Antibody swaps against translation initiation factor 2 subunit beta

The target was translation initiation factor 2 subunit beta from Thermoprotei: MSSEKEYVEMLDRLYSKLPEKGRKEGTQSLPNMIILNIGNTTIIRNFAEYCDRIRREDKICMKYLLKELAAPGNVDDKGELVIQGKFSSQVINTLMERFLKAYVECSTCKSLDTILKKEKKSWYIVCLACGAQTPVKPL

The starting antibody Fv, with each chain numbered sequentially: VH: QVQLKESGPGLVAPSQSLSITCTVSGFSLTSYGVHWVRQPPGKGLEWLGVIQLKGNTKYNSALMSRLSINRDNSKSQVFLKLNSLQTDDTAIYYCARGGVNNPVVLAYWGQGTLVTVSA VL: DIQMTQSPASLSASVGETVTITCRASENVLKWLAWYQHKQGKSPQLLVYNADKLAEGVPSRFSGSGSGTQFSLKINSLQPEDFGSYYCQHTKGYPLTFGGGTKLEIK

All structures and binding effects described here were computed, not measured.

Mutant 1. The swaps were light E56D in CDR-L2 and light T91Y in CDR-L3. The glutamate lay against target R23 and K24, and the two old backbones hydrogen-bonded to target K24 and R55, respectively. Predicted affinity was far lower than for the starting design, which remained the baseline. No reliable pose emerged, leaving the cause unclear.

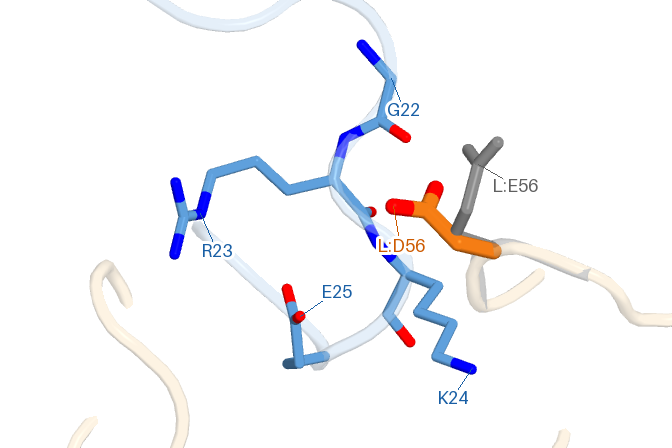
Light E56D near target R23 and K24, with the old side chain gray, the new one orange and the target blue. In every panel, a dashed line is a polar contact in that particular model; the discussion ignores those that don't recur across predictions.

Mutant 2. Heavy G99S joined light Y49K and N50E. The framework tyrosine touched target G26 and hydrogen-bonded to the T27 backbone, while the other two only grazed the target. Predicted affinity was about unchanged, and the baseline stayed. In a shifted pose, light E50 formed a salt bridge with target R53, perhaps offsetting the lost tyrosine contacts.

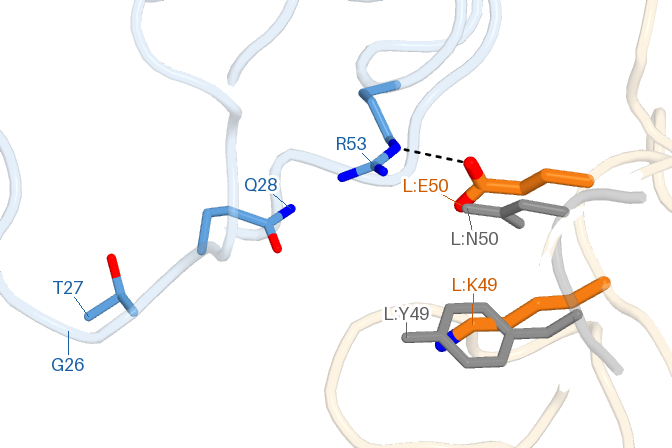
Light Y49K and N50E beside target G26, T27, Q28 and R53.

Mutant 3. Heavy N102A in CDR-H3 and light W32N in CDR-L1 replaced residues that hydrogen-bonded to the backbones of target G26 and D52, respectively. The tryptophan also rested on target R55. The predicted effect was positive, and this became the baseline. Heavy A102 made little contact, while light N32 hydrogen-bonded to target R55. A compact polar partner may suit that arginine, though either swap could explain the gain.

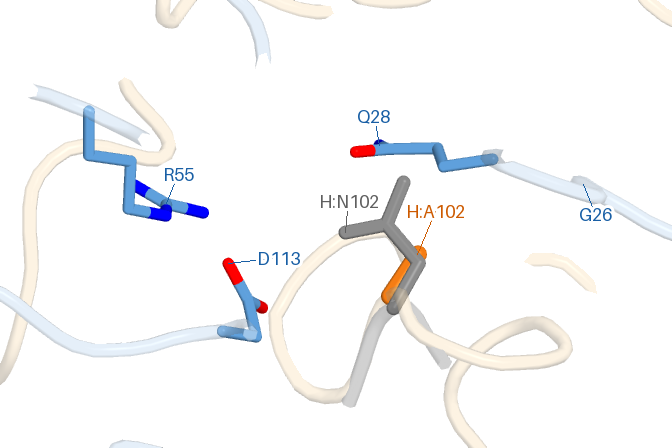
Heavy N102A with target G26, Q28, R55 and D113.

Mutant 4. Heavy N101T and Y108R both altered CDR-H3, where the asparagine brushed target Q28 and D113 and the tyrosine lay on K24 and E25. Predicted affinity decreased sharply. Heavy R108 paired with target E9 in an altered pose, which suggests that a new salt bridge need not repay disturbed packing.

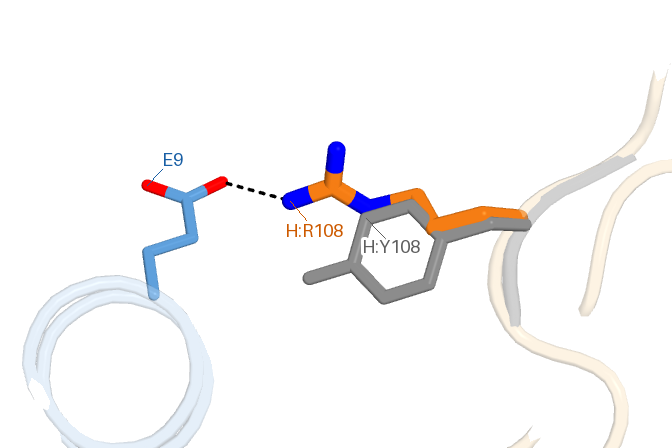
Heavy Y108R and target E9.

Mutant 5. Heavy V104F came with light T91E and Y94I. The valine and tyrosine both touched target L128, the tyrosine also bonding to its backbone, and the threonine backbone bonded to target R55. The set was expected to hurt badly. It could not be placed reliably, so a spoiled fit around target L128 is only a guess.

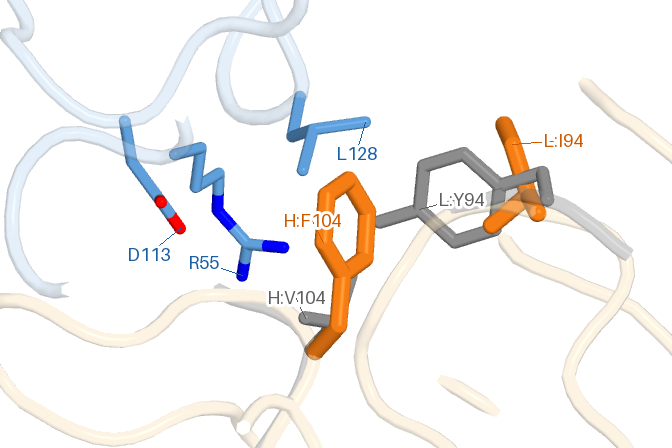
Heavy V104F and light Y94I around target R55, D113 and L128.

Mutant 6. Heavy L53M and V100L accompanied light N50E. The CDR-H2 leucine covered target A129 and C130 and shared a backbone hydrogen bond with A129, while the others made faint contact. Predicted affinity was lower. Light E50 again paired with target R53, but the pose moved and heavy M53 lacked the backbone bond, a possible source of the loss.

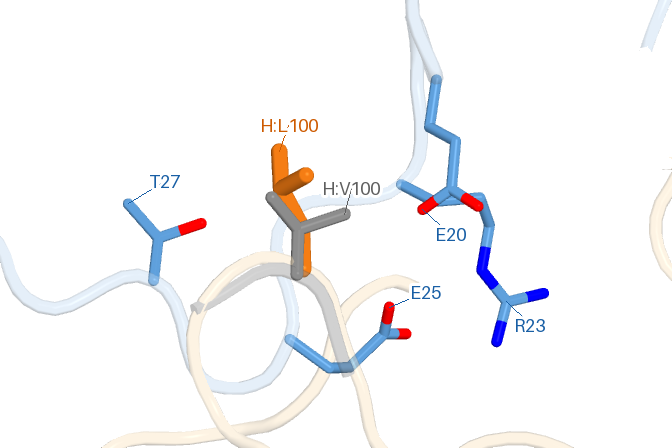
Heavy V100L near target E20, R23, E25 and T27.

Mutant 7. The swaps were heavy Q52M, heavy L53I and light N50Q. The old glutamine bonded to the target L128 backbone and touched C130, the leucine covered A129 and C130, and the asparagine skimmed Q28 and R53. Predicted affinity increased, giving a new baseline. Heavy M52 spread over target A129, C130 and G131, and heavy I53 added target C109 while keeping the backbone bond. Light Q50 bonded to the target D52 backbone. Broader nonpolar packing and this bond plausibly outweighed the bonds lost as the pose shifted.

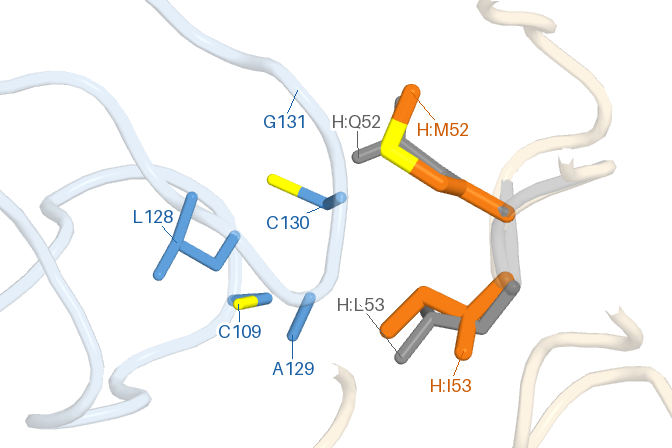
Heavy Q52M and L53I against target C109 and L128 through G131.

Mutant 8. Heavy V104F was combined with light L30Y and Q50T. The old residues contacted target L128, E57 and the D52 backbone, respectively. The predicted effect was strongly negative, with no dependable pose. Both mutants carrying heavy F104 fared this way, hinting that the ring was too bulky, although neither isolated it.

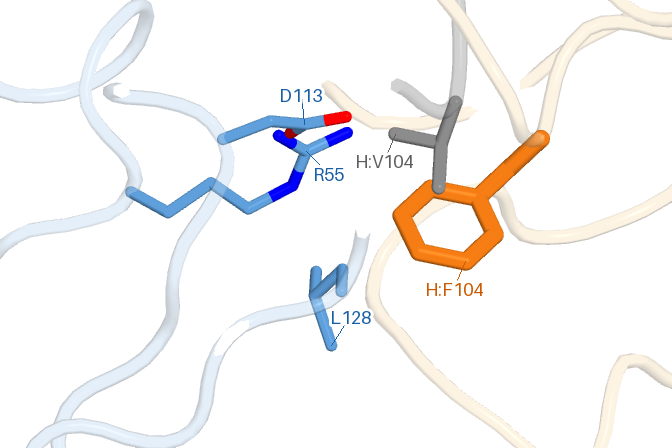
Heavy V104F beside target R55, D113 and L128.

Mutant 9. Light Y49Q and Y94L replaced one tyrosine on target G26 and another on L128. The pair was expected to reduce affinity. Light Q49 gained a bond to the target G26 backbone, but light L94 scarcely reached target L128 and light Q50 lost its bond. Leucine lacks tyrosine's reach and hydroxyl, which may have mattered.

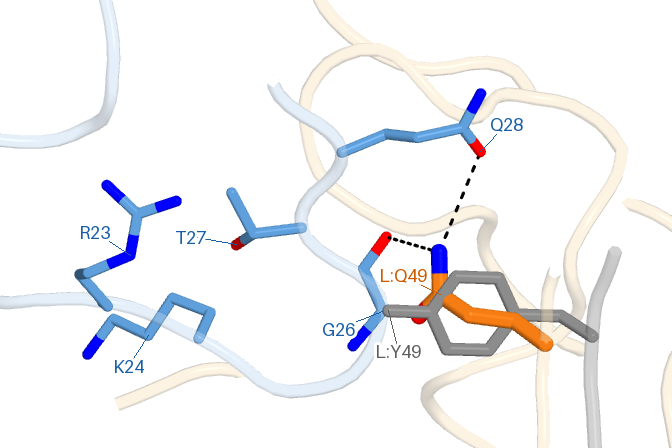
Light Y49Q near target G26, T27 and Q28.

Mutant 10. Heavy A102D and A107D came with light Q50N. The first alanine grazed target D113, the second touched E25, and the glutamine bonded to D52. The predicted effect was roughly neutral, so the baseline held. Heavy D102 formed a salt bridge with target R55 but approached the like-charged D113, and several other contacts vanished. Gains and losses may have cancelled.

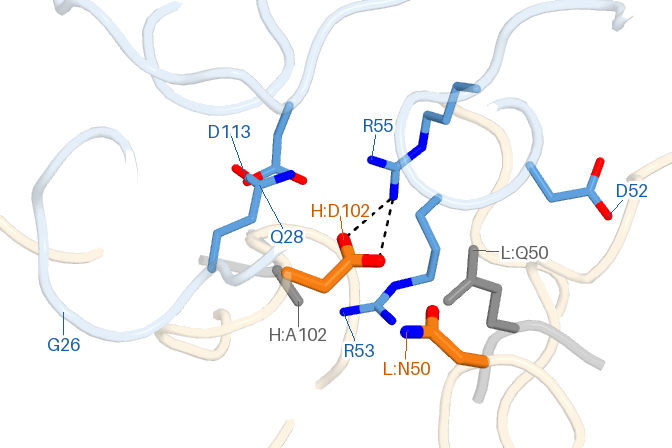
Heavy A102D and light Q50N with target D52, R53, R55 and D113.

Mutant 11. The swaps were heavy Y108N, light E56W and light Y94F. The first two positions lightly touched target E25, and the third bonded to the L128 backbone. Predicted affinity was much lower. The pose moved, and neither heavy N108 nor light W56 held a stable contact. Light F94 still touched target L128 but had no hydroxyl for the bond, a likely contributor.

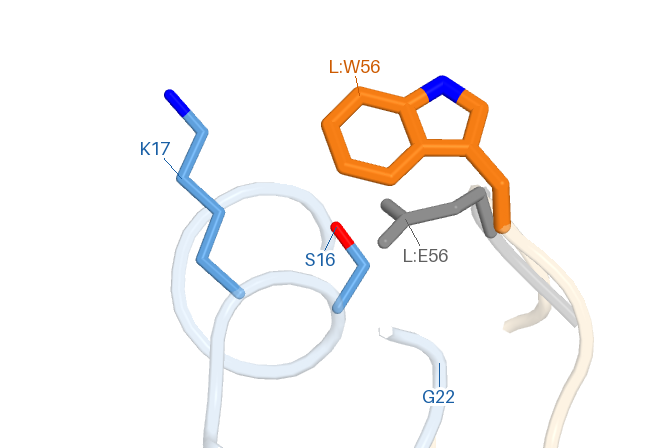
Light E56W with target S16, K17 and G22.

Mutant 12. Heavy K54W and A102S replaced a lysine resting on target C130 and an alanine near D113. They were expected to reduce affinity greatly. Heavy W54 stayed on target C130, and heavy S102 bonded to target R55 and D113. However, the pose changed and packing on target E25 and G26 disappeared, possibly costing more than the new bonds supplied.

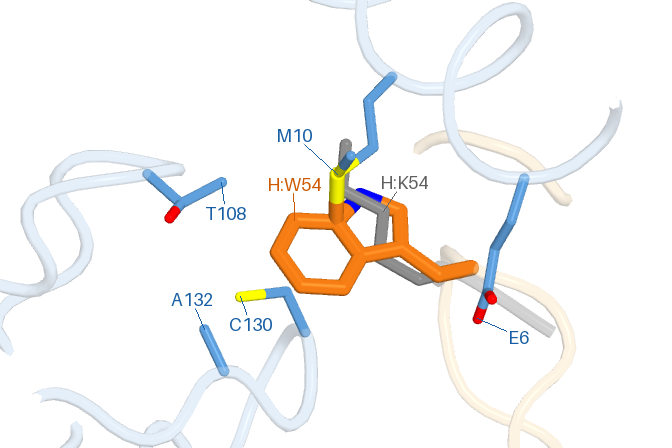
Heavy K54W among target E6, M10, T108, C130 and A132.

Mutant 13. Light N32E, Y49L and K92I were made together. The asparagine bonded to target R55, the tyrosine touched G26, and the lysine made only glancing contacts. Predicted affinity decreased steeply. Light E32 formed a salt bridge with target R55, while light L49 hardly reached target G26 in the shifted pose. These contacts do not explain so large a drop.

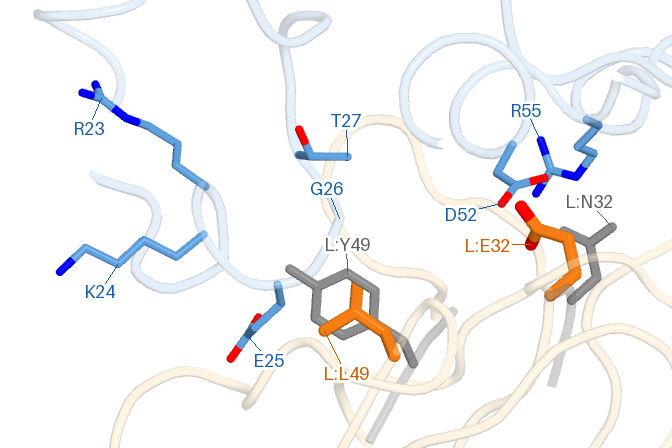
Light Y49L and N32E with target E25, G26, D52 and R55.

Mutant 14. Heavy I53F and light Y49W enlarged two residues, the first lying on target C109, A129 and C130, the second on G26. The predicted effect was severely negative. No trustworthy pose was found, and either larger ring might have crowded its site.

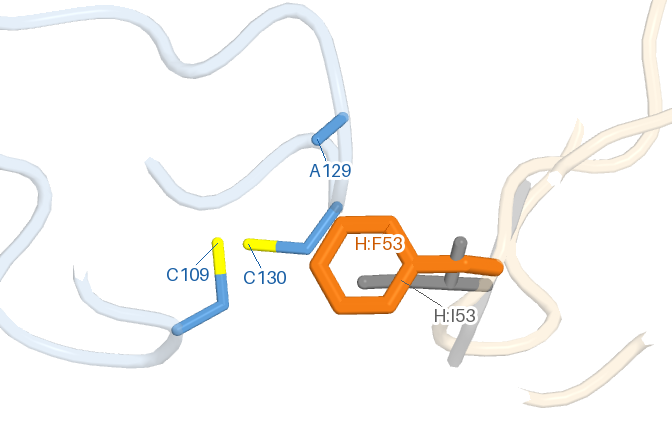
Heavy I53F against target C109, A129 and C130.

Mutant 15. Heavy N56I and P103K joined light L30R. The asparagine bonded to the target C130 backbone, the proline covered D113, L128 and A129, and the leucine touched E57. The set was expected to enhance affinity and became the baseline. Heavy I56 lay on target G131, heavy K103 kept the packing and bonded through its backbone to target D113, and light R30 formed a salt bridge with target D52. In the new pose, the CDR-H3 backbone also bonded to target E25. Removing proline frees a backbone NH and may have let the loop resettle, but no swap can take sole credit.

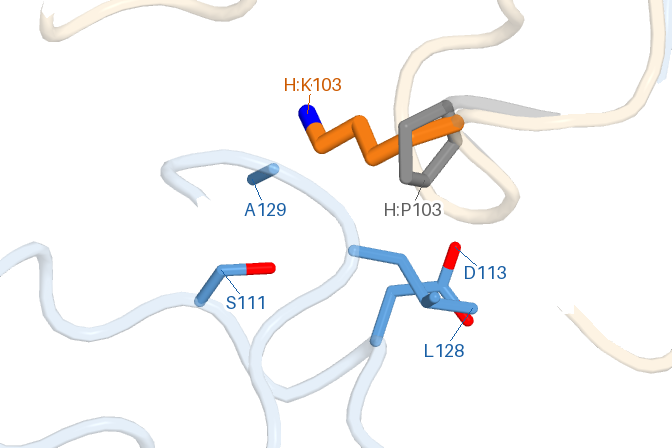
Heavy P103K beside target S111, D113, L128 and A129.

Mutant 16. Heavy A102V came with light R30E and E56P. The alanine backbone bonded to target E25, the arginine paired with D52, and the glutamate shared a backbone bond with K24. Predicted affinity was far lower. All three interactions disappeared as the pose moved, and light E30 sat near the acidic target E57. Charge repulsion and proline's missing backbone NH are plausible causes.

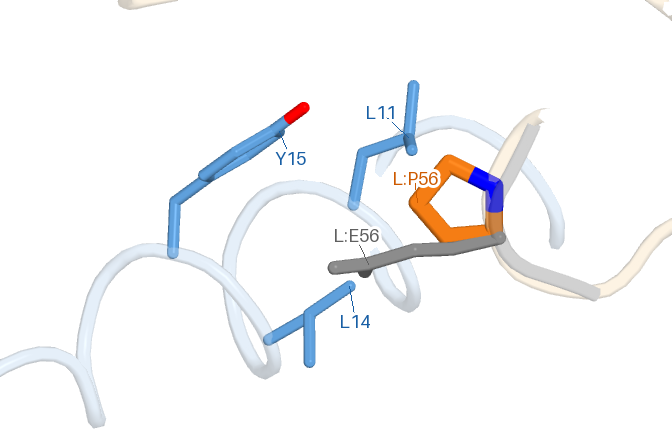
Light E56P near target L11, L14 and Y15.

The best design was mutant 15, with predicted affinity far higher than at the start. It carried heavy Q52M, L53I, N56I, N102A and P103K, plus light L30R, W32N and N50Q: VH: QVQLKESGPGLVAPSQSLSITCTVSGFSLTSYGVHWVRQPPGKGLEWLGVIMIKGITKYNSALMSRLSINRDNSKSQVFLKLNSLQTDDTAIYYCARGGVNAKVVLAYWGQGTLVTVSA VL: DIQMTQSPASLSASVGETVTITCRASENVRKNLAWYQHKQGKSPQLLVYQADKLAEGVPSRFSGSGSGTQFSLKINSLQPEDFGSYYCQHTKGYPLTFGGGTKLEIK

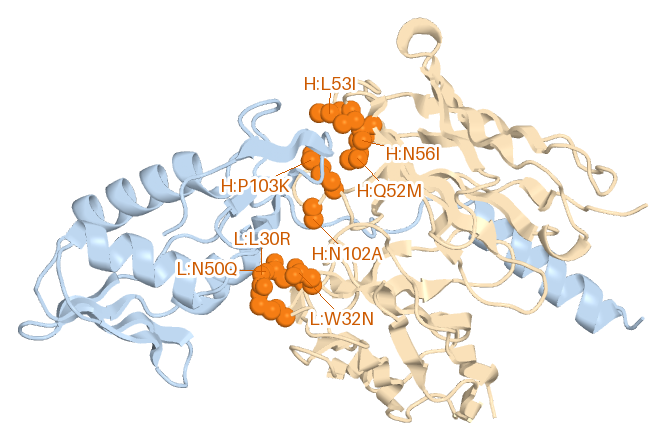
The whole final complex, with the target pale blue, the binder pale orange and the changed side chains as orange spheres.

Since swaps always came in groups, preferences at single positions are inferences. Over target C109 and L128 through G131, the predictions favored medium-sized nonpolar side chains at heavy 52, 53, 56 and 104, together with tyrosine at light 94. In CDR-H3, they favored alanine at heavy 102 and lysine over proline at heavy 103, with the backbone bonding to target E25 and D113. Target E49 and D52 were met by positive charges at light 53 and 30 and a glutamine at light 50, while light Y49 and E56 held target K24 through G26.

The predictions disfavored mutants with aromatic rings at heavy 53, 54 or 104, or with replacements for heavy Y108 or light E56, T91 or Y94. They also gave little reason to add a salt bridge at the expense of existing packing and backbone bonds.